# Shaping a nanobody against early nodulin-like protein 18

A tryptophan sits on a strand of the target, the phytocyanin domain of early nodulin-like protein 18 from Arabidopsis thaliana. The surrounding site includes a hydrophobic patch and a loop rich in asparagines and acidic residues. All structures and binding effects described here, however reasonable they seem, are computed rather than measured.

Target sequence: KNYTVGESTGWFDIQERPSANYQKWADSKSFSLGDFLIFNTDSNHSVVQTYDFKTYKDCDYDNNENNDTTEWSAANPSATSPVPVSISVPLVKEGSNYFFSGNYDGEQCKFGQHFMINVTH

Starting nanobody: QVQLQESGGGLVQPGGSLRLSCAASGFGDGILLESWVRQAPGEGREWVSDILESIDRTFYADSVKGRFTIARDNVKNTLYLLMDSLKSDDTAVYYCARIEIKFTKRRVAEEHWGQGTQVTVSS

Here is the predicted structure of the unmutated complex.
Amino acid sequence: KNYTVGESTGWFDIQERPSANYQKWADSKSFSLGDFLIFNTDSNHSVVQTYDFKTYKDCDYDNNENNDTTEWSAANPSATSPVPVSISVPLVKEGSNYFFSGNYDGEQCKFGQHFMINVTH
Amino acid sequence: QVQLQESGGGLVQPGGSLRLSCAASGFGDGILLESWVRQAPGEGREWVSDILESIDRTFYADSVKGRFTIARDNVKNTLYLLMDSLKSDDTAVYYCARIEIKFTKRRVAEEHWGQGTQVTVSS
């Protein structure tokens, strides 16, 4: 099943979408292995996925030590201006999955552009 | 760079069978997901089947379940779609897609697409 993160809000800086509440959106859903999260955004944004709570809590977008953390970005990110993109992330590991923005060295994550889900079989 | 090339399409009668291949040139640091997606004339792209390597599971759209089989040959770095009991509404261009992990400064997931192969089912 496909779940659109934030629905019509999309995945953007908190200043651009001050009413966005990604955790509230996430809390209303149930997630299973093989489901997809769809991030409708633009080419200037990325999605950081991690299975490590400390990485998520610290918004440590640059962690590369234990292979638990993956950066997802749209294909062809070389555009000189932002273009609309969708990033599709398959859910492939049971348990806590954490998602956050790496924008502005983690500042958008600290401002609230993050959420966690629990993935079941 | 990973490049994907589909083959095996063609003209077939209803009830017939085809095997599509998607050969990959190059390797990343791991394959996360491989897919077949099709597009009929004048329509949007329709997801057909996935294989998620990390959990060793396959998934199929309801329209093809029981008729199509996705498989992978890791030695040949080739994805297959075995299509049985073909119907006229299976006529489409079939694309393979792959999400690969690439380790550079950090672990990054990248999406790659092939150019497509035409499947035509008509009497």
């Amino acid at each position: 099943k496909n779940y659109t993160v934030g629905e019509s809000t999309g995945w953007f800086d908190i200043q651009e979408r001050p009413s966005a509440n990604y955790q509230k959106w996430a809390d209303s859903k149930s997630f299973s292995l093989g489901d997809f999260l769809i991030f409708n955004t633009d080419s200037n944004h990325s999605v950081v996925q991690t299975y490590d709570f400390k990485t998520y809590k610290d918004c440590d977008y640059d962690n590369n030590e234990n292979n638990d953390t993956t950066e997802w970005s749209a294909a062809n990110p070389s555009a000189t201006s932002p273009v609309p993109v969708s990033i599709s992330v398959p859910l492939v590991k049971e348990g806590s999955n954490y998602f956050f923005s790496g924008n502005y060295d983690g500042e958008q994550c600290k401002f609230g552009q993050h959420f966690m889900i629990n993935v079941t079989h | 760079q990973v490049q994907l090339q589909e083959s095996g399409g063609g003209l077939v009668q209803p009830g017939g069978s085809l095997r599509l291949s998607c050969a990959a040139s190059g390797f990343g640091d791991g394959i996360l997901l491989e897919s077949w997606v099709r597009q009929a004339p004048g329509e949007g792209r329709e997801w057909v089947s996935d294989i998620l390597e990390s959990i060793d599971r396959t998934f199929y759209a309801d329209s093809v379940k029981g008729r199509f089989t996705i498989a992978r040959d890791n030695v040949k770095n080739t994805l297959y779609l075995l299509m049985d009991s073909l119907k006229s509404d299976d006529t489409a261009v079939y694309y393979c897609a792959r999400i690969e992990i690439k380790f550079t400064k950090r672990r990054v997931a990248e999406e790659h697409w092939g150019q497509g192969t035409q499947v035509t089912v008509s009497s």

Numbering runs sequentially along each chain, with no antibody scheme. The nanobody's CDR1 and CDR2 loops cover the target's W72, F36, P90 and V92, while CDR3 pairs backbone to backbone with target E71. Each trial makes substitutions in the current lead, initially the starting nanobody, and they carry forward only where stated.

## The CDR3 strand and the surrounding loops

What does I31->V + E110->T do? Neither binder residue, in CDR1 and CDR3 respectively, keeps steady contact with the target. The variant is predicted to bind more weakly and cannot be placed reliably. The contacts do not explain why.

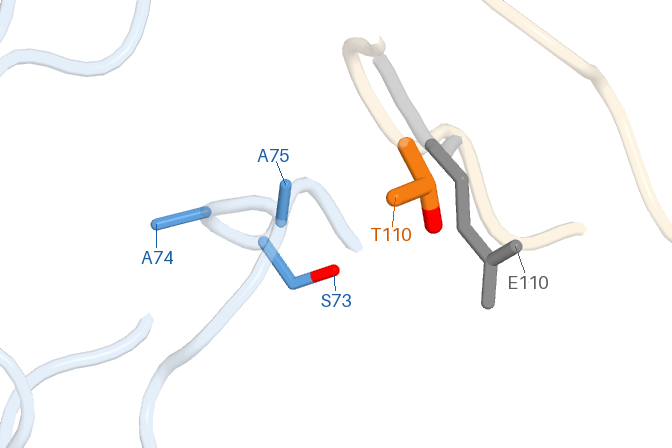
E110->T is shown near target S73, A74 and A75, with the old side chain gray, the new one orange and target residues blue. In every panel, a dashed line is a polar contact in that particular model; some don't hold up in repeat predictions, and the text doesn't count them.

How does S54->V + A109->N fare? S54 in CDR2 grazes target V92, while A109 in CDR3 shares a backbone hydrogen bond with target E71 and rests against W72. The pair is expected to hurt. The binding position becomes uncertain, possibly because asparagine fits poorly where alanine's methyl meets the tryptophan.

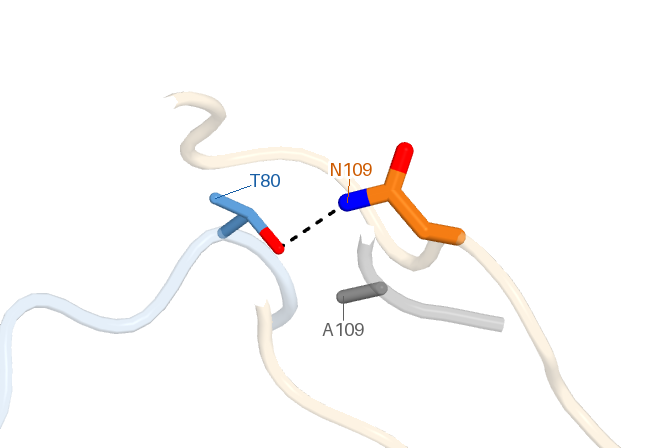
A109->N is shown with target T80, the old binder laid onto the new pose.

What about A109->S + E111->F? Binder A109 lies against target W72, and nearby binder E111 only brushes target A75. This is expected to be a weaker binder, with no dependable placement. Even a small hydroxyl may be unwelcome beside the ring, although the phenylalanine could equally be responsible.

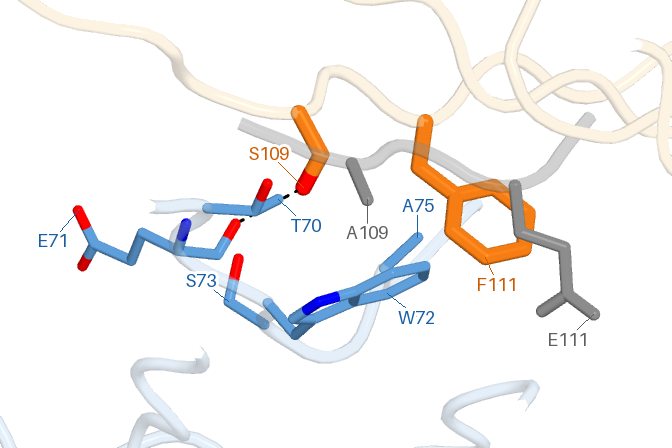
A109->S + E111->F is shown beside target E71, W72 and A75.

What follows from F59->Q + V108->Y? F59 in CDR2 leans on target G34, and V108 in CDR3 skims target T70 and E71. Predicted binding stays about the same. Q59 hydrogen-bonds to the target's G34 backbone, and Y108 lies against target E71 and S73, hydrogen-bonding to the latter. Binder R106 loses its salt bridge to target D62, which may offset these gains.

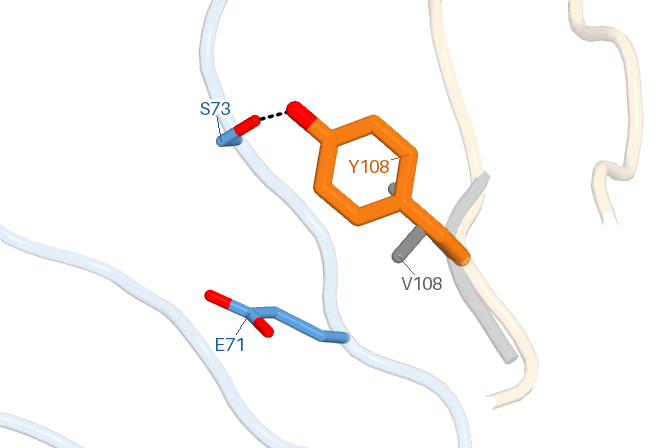
V108->Y is shown with target E71 and S73.

How does R57->T + A109->F compare? R57 in CDR2 hydrogen-bonds to target H121, and A109 pairs with the target strand. Weaker binding is predicted, and no clear arrangement emerges. Threonine may be too short to reach the histidine, or phenylalanine may crowd the paired backbones.

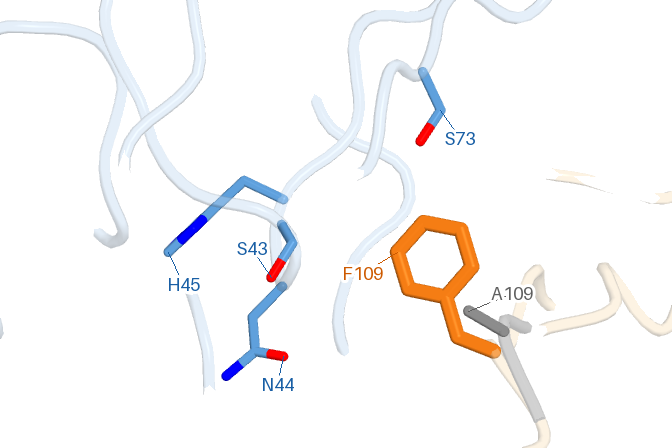
A109->F is shown with target S43, N44, H45 and S73, the old binder laid onto the new pose.

What happens with F59->Y + V108->Y? Binder F59 rests on target G34, while V108 has only glancing contact with the target strand. The substitutions are expected to hurt, leaving the pose uncertain. Since Y108 is tolerated alongside Q59, suspicion falls on the added hydroxyl at position 59.

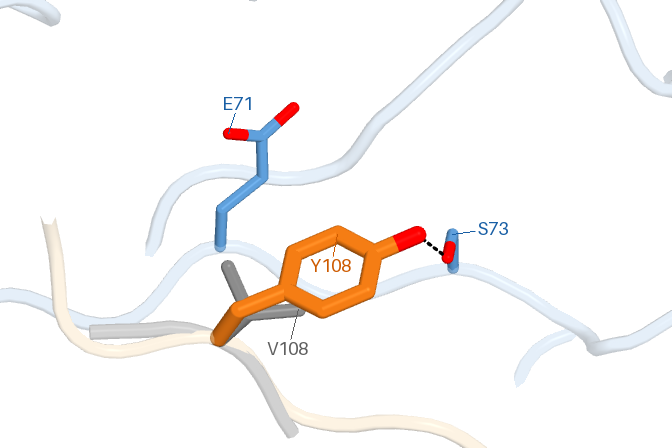
V108->Y is drawn beside target E71 and S73.

## The hydrophobic patch and the neighboring strand

What is the effect of L52->I + K102->R? L52 in CDR2 sits against target V92, and K102 in CDR3 has no lasting contact. The variant is predicted to bind more tightly and becomes the current lead, carrying both substitutions forward. I52 still meets target V92, and R102 finds no steady partner. Isoleucine's branching may suit the patch, but the contacts single out neither substitution.

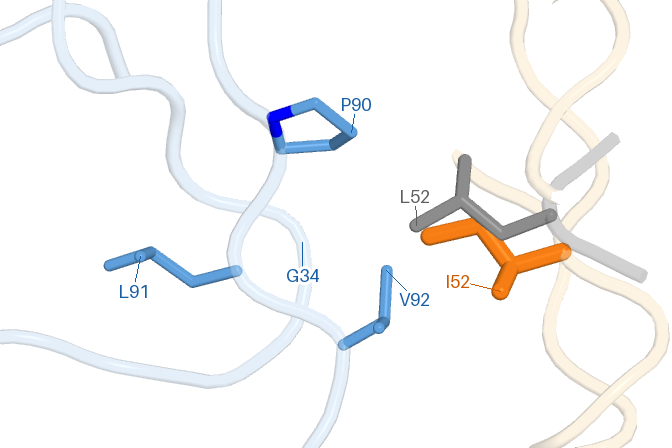
L52->I is shown among target G34, P90, L91 and V92.

What does G28->T + V108->I bring? G28 in CDR1 has no regular partner, and V108 brushes target T70 and E71. Binding is expected to be essentially unchanged. The new residues repeat that pattern, suggesting that their extra bulk adds little buried surface.

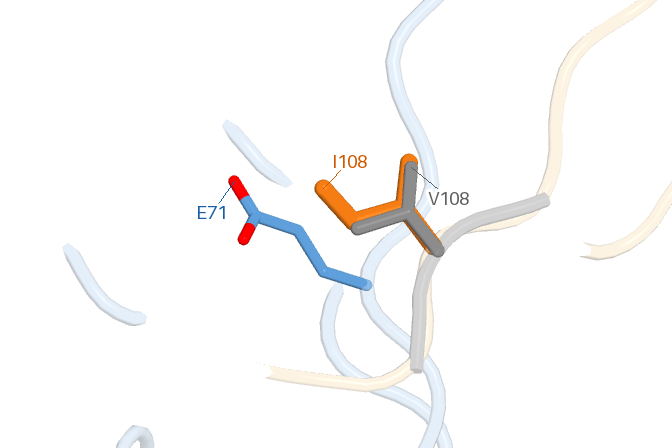
V108->I is shown next to target E71.

How does D50->L + A109->Q turn out? D50 in CDR2 contacts target F36, and A109 meets target E71 and W72. The design is predicted to bind far more weakly, without a trustworthy pose. Glutamine may be too large beside the tryptophan, though replacing the aspartate could contribute too.

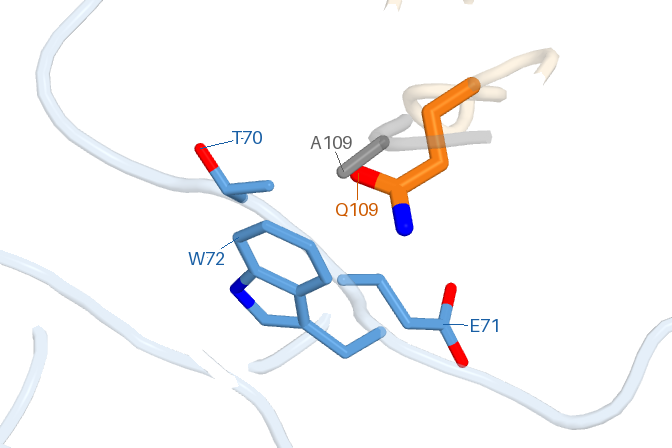
A109->Q is shown with target T70, E71 and W72.

## The asparagine-rich loop

What comes of E53->V + F103->R? E53 in CDR2 makes no consistent contact, while F103 in CDR3 lies against target N67. This is expected to be a stronger binder, and both substitutions enter the current lead. R103 hydrogen-bonds to target N67, and binder R107 gains a bond to that residue's backbone. Removing a negative charge and adding a positive one plausibly suits this acidic site.

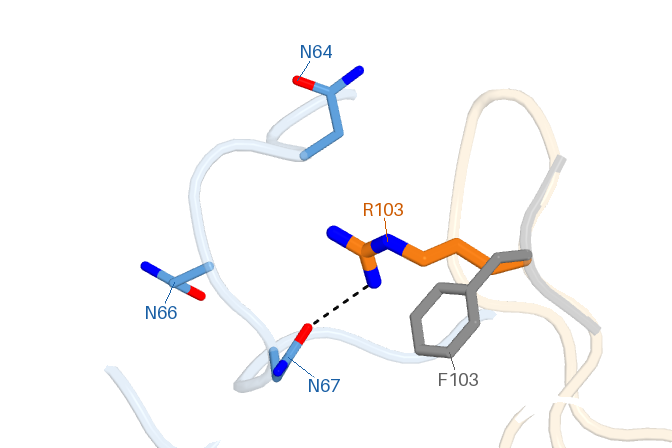
F103->R is shown near target N64, N66 and N67.

What about R103->T + K105->G? In CDR3, R103 hydrogen-bonds to target N67, and the K105 backbone bonds to target N64. The prediction hardly moves. T103 has no steady contact and G105 only grazes target N64, but binder R106 and R107 gain bonds to the target backbone. The R103 hydrogen bond therefore seems dispensable.

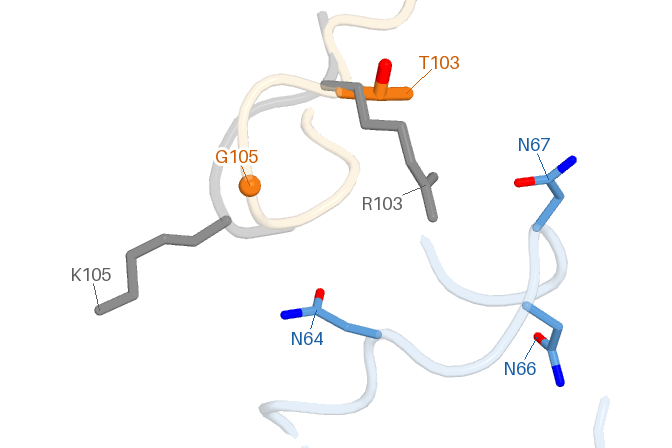
R103->T + K105->G is shown with target N64, N66 and N67.

How does R103->E + R107->Y fare? Both binder arginines hydrogen-bond to target N67, and R107 also bonds to target T70 and the E71 backbone. Expected binding is about level with the current lead. E103 loses steady contact, while Y107 keeps the backbone pairing and lies against target N64 and N67. The ring's broad surface may compensate for arginine's hydrogen bonds.

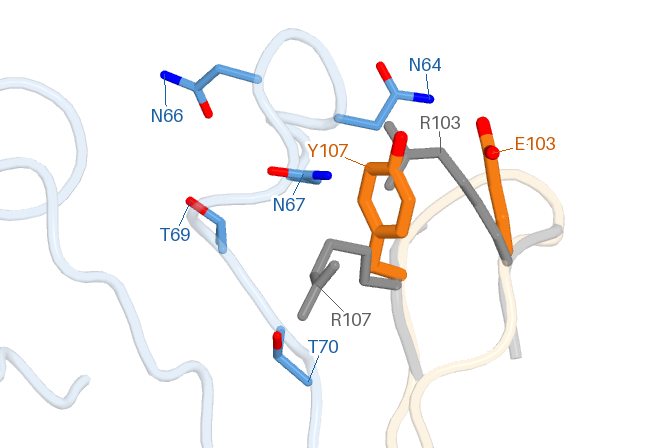
R103->E + R107->Y is shown near target N64, N67 and T70.

## Across the patch and the paired strand

What does L33->F + V108->I do? The binder's L33, in CDR1, touches target P90, and V108 skims the target strand. No appreciable change in binding is predicted. F33 contacts target F36 as well as P90, while I108 stays peripheral. This part of the patch appears to accept either hydrophobic side chain.

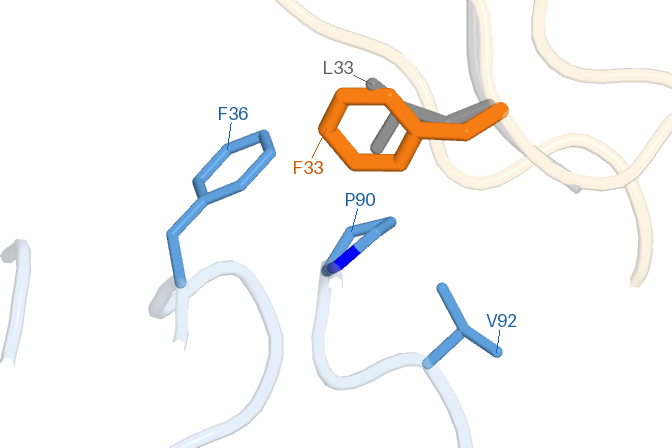
Binder L33->F is shown with target F36, P90 and V92.

What follows from R107->H + V108->H? Binder R107 hydrogen-bonds to target N67, T70 and E71, while V108 makes only light contact. The variant is expected to be a weaker binder. H107 keeps the strand pairing and bonds to the target's N64 backbone, and H108 rests on target E71. However, the bonds to target N67 and T70 vanish, as does binder R106's salt bridge to target D62, and these losses may outweigh the gains.

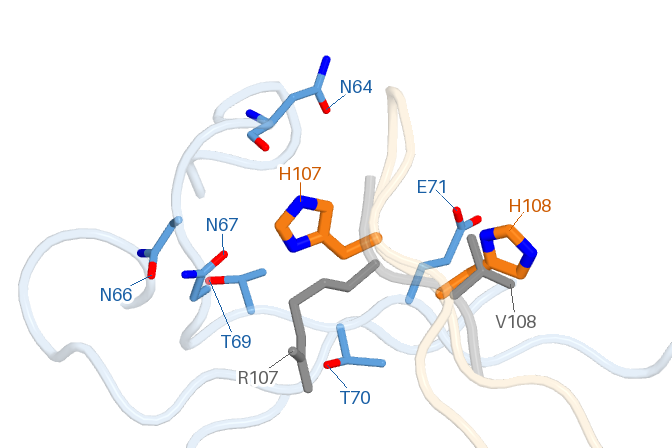
R107->H + V108->H is shown beside target N64, N67, T70 and E71.

How does I52->F + V108->Y compare? Binder I52 nestles against the target's L33 and V92, and V108 brushes its strand. The pair is expected to hurt badly. F52 spreads over target G34, F36, P90 and V92, and Y108 meets target E71, but CDR3 loses hydrogen bonds to target N64 and N67. The ring at 52 may shift the whole binder, although Y108 could share the blame.

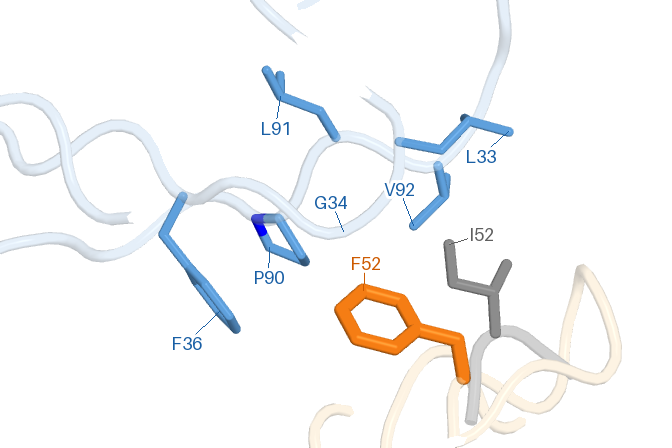
I52->F is shown among target G34, F36, P90 and V92.

What happens with F59->L + R107->A? Binder F59 covers target L33 and G34, while R107 spans the target's loop and strand. Much weaker binding is predicted. L59 retains only target G34, A107 keeps only the backbone pairing, and binder R106 loses its salt bridges to target D62 and E71. A large residue at 107 may help position its neighbor, though the smaller side chain at 59 may also matter.

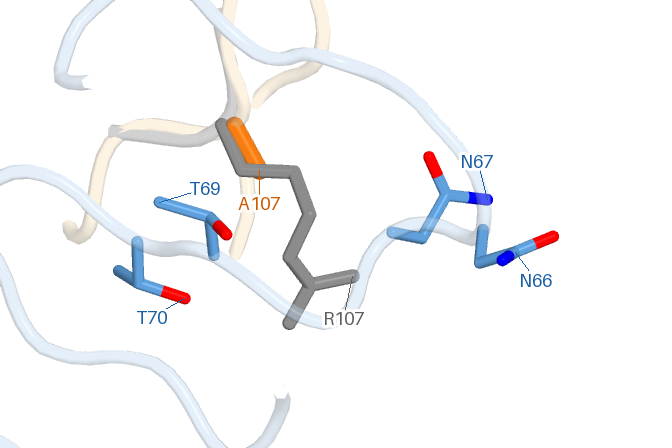
R107->A is shown with target N66, N67, T69 and T70.

What is the effect of K105->T + A109->F? The binder's K105 backbone bonds to target N64, and A109 pairs with target E71 beside W72. This is expected to be a far weaker binder, and its placement is unresolved. Since glycine is tolerated at 105, crowding by F109 is the likelier cause.

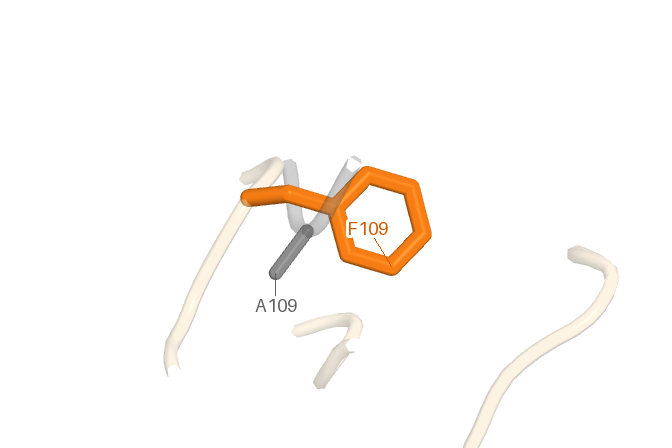
A109->F is shown with the old binder laid onto the new pose and no target residue close enough to draw.

## The rim of the interface

What comes of G30->E + E34->Q? Neither CDR1 residue has a steady partner on the target. The pair is expected to help slightly, and both join the current lead. The new side chains also lack lasting contacts, though binder R107 gains a hydrogen bond to the target's T69 backbone. Any benefit is probably indirect.

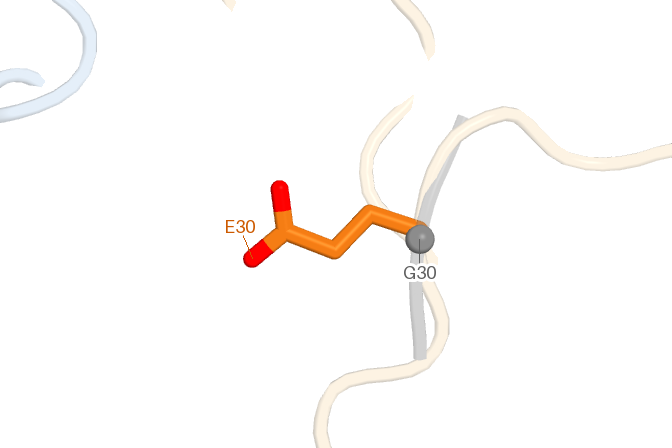
G30->E is shown with no target residue near enough to draw.

How does K105->G + E110->R turn out? Binder K105 bonds through its backbone to target N64, and E110 has no regular contact. Predicted binding is much the same, so the current lead stands. G105 and R110 merely graze target N64 and S73, respectively. Binder R103 and R107 lose hydrogen bonds, and the contacts do not explain why this costs so little.

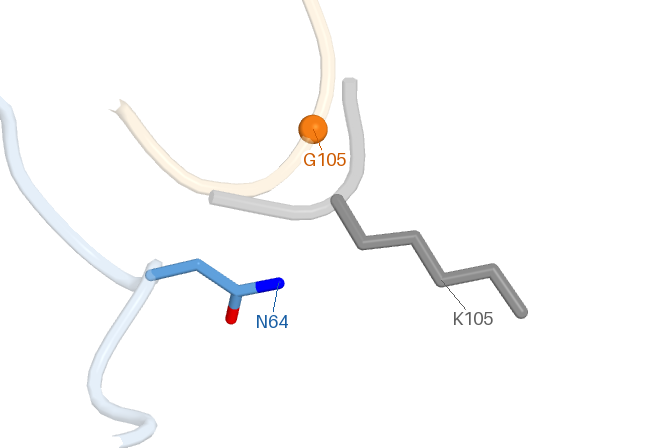
K105->G is shown beside target N64.

## The whole interface

The overall best design carries G30->E + E34->Q + L52->I + E53->V + K102->R + F103->R. It is predicted to bind far more tightly than the starting nanobody, with moderate confidence in the modelled interface.

Its sequence: QVQLQESGGGLVQPGGSLRLSCAASGFGDEILLQSWVRQAPGEGREWVSDIIVSIDRTFYADSVKGRFTIARDNVKNTLYLLMDSLKSDDTAVYYCARIEIRRTKRRVAEEHWGQGTQVTVSS

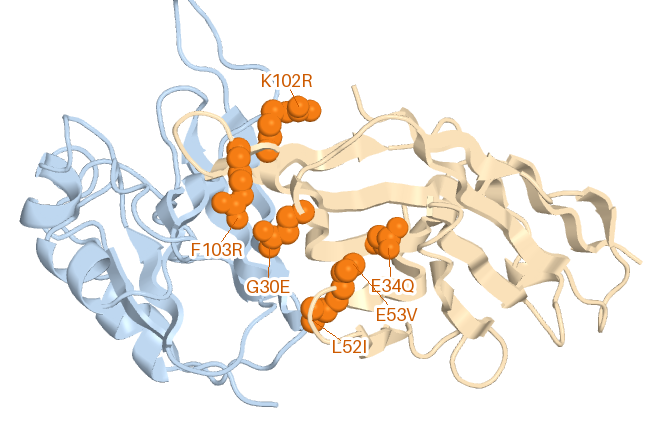
The final complex is shown with the target pale blue, the binder pale orange and side chains that differ from the start as orange spheres.

The predictions favor a CDR3 whose positions 107 and 109 pair with the target's E71 backbone. Alanine is preferred at 109, against target W72: every variant replacing it fares worse, although each carries a second substitution. Binder R106 supplies salt bridges to target D62 and E71. Position 107 suits a large side chain that reaches the asparagine-rich loop, such as arginine or tyrosine, while 103 and 105 are more forgiving.

On the hydrophobic side, binder L32 and I99 cover target W72, leucine or phenylalanine at binder position 33 meets target P90, and binder I52 and F59 cover target L33, G34 and V92. The predictions argue against larger or polar residues at 109, alanine or histidine at 107, phenylalanine at 52 and tyrosine at 59, all judged from paired substitutions. Extra contacts at 108 bring no predicted gain, and added bulk is best avoided wherever it loosens CDR3's hold on the target's loop and strand.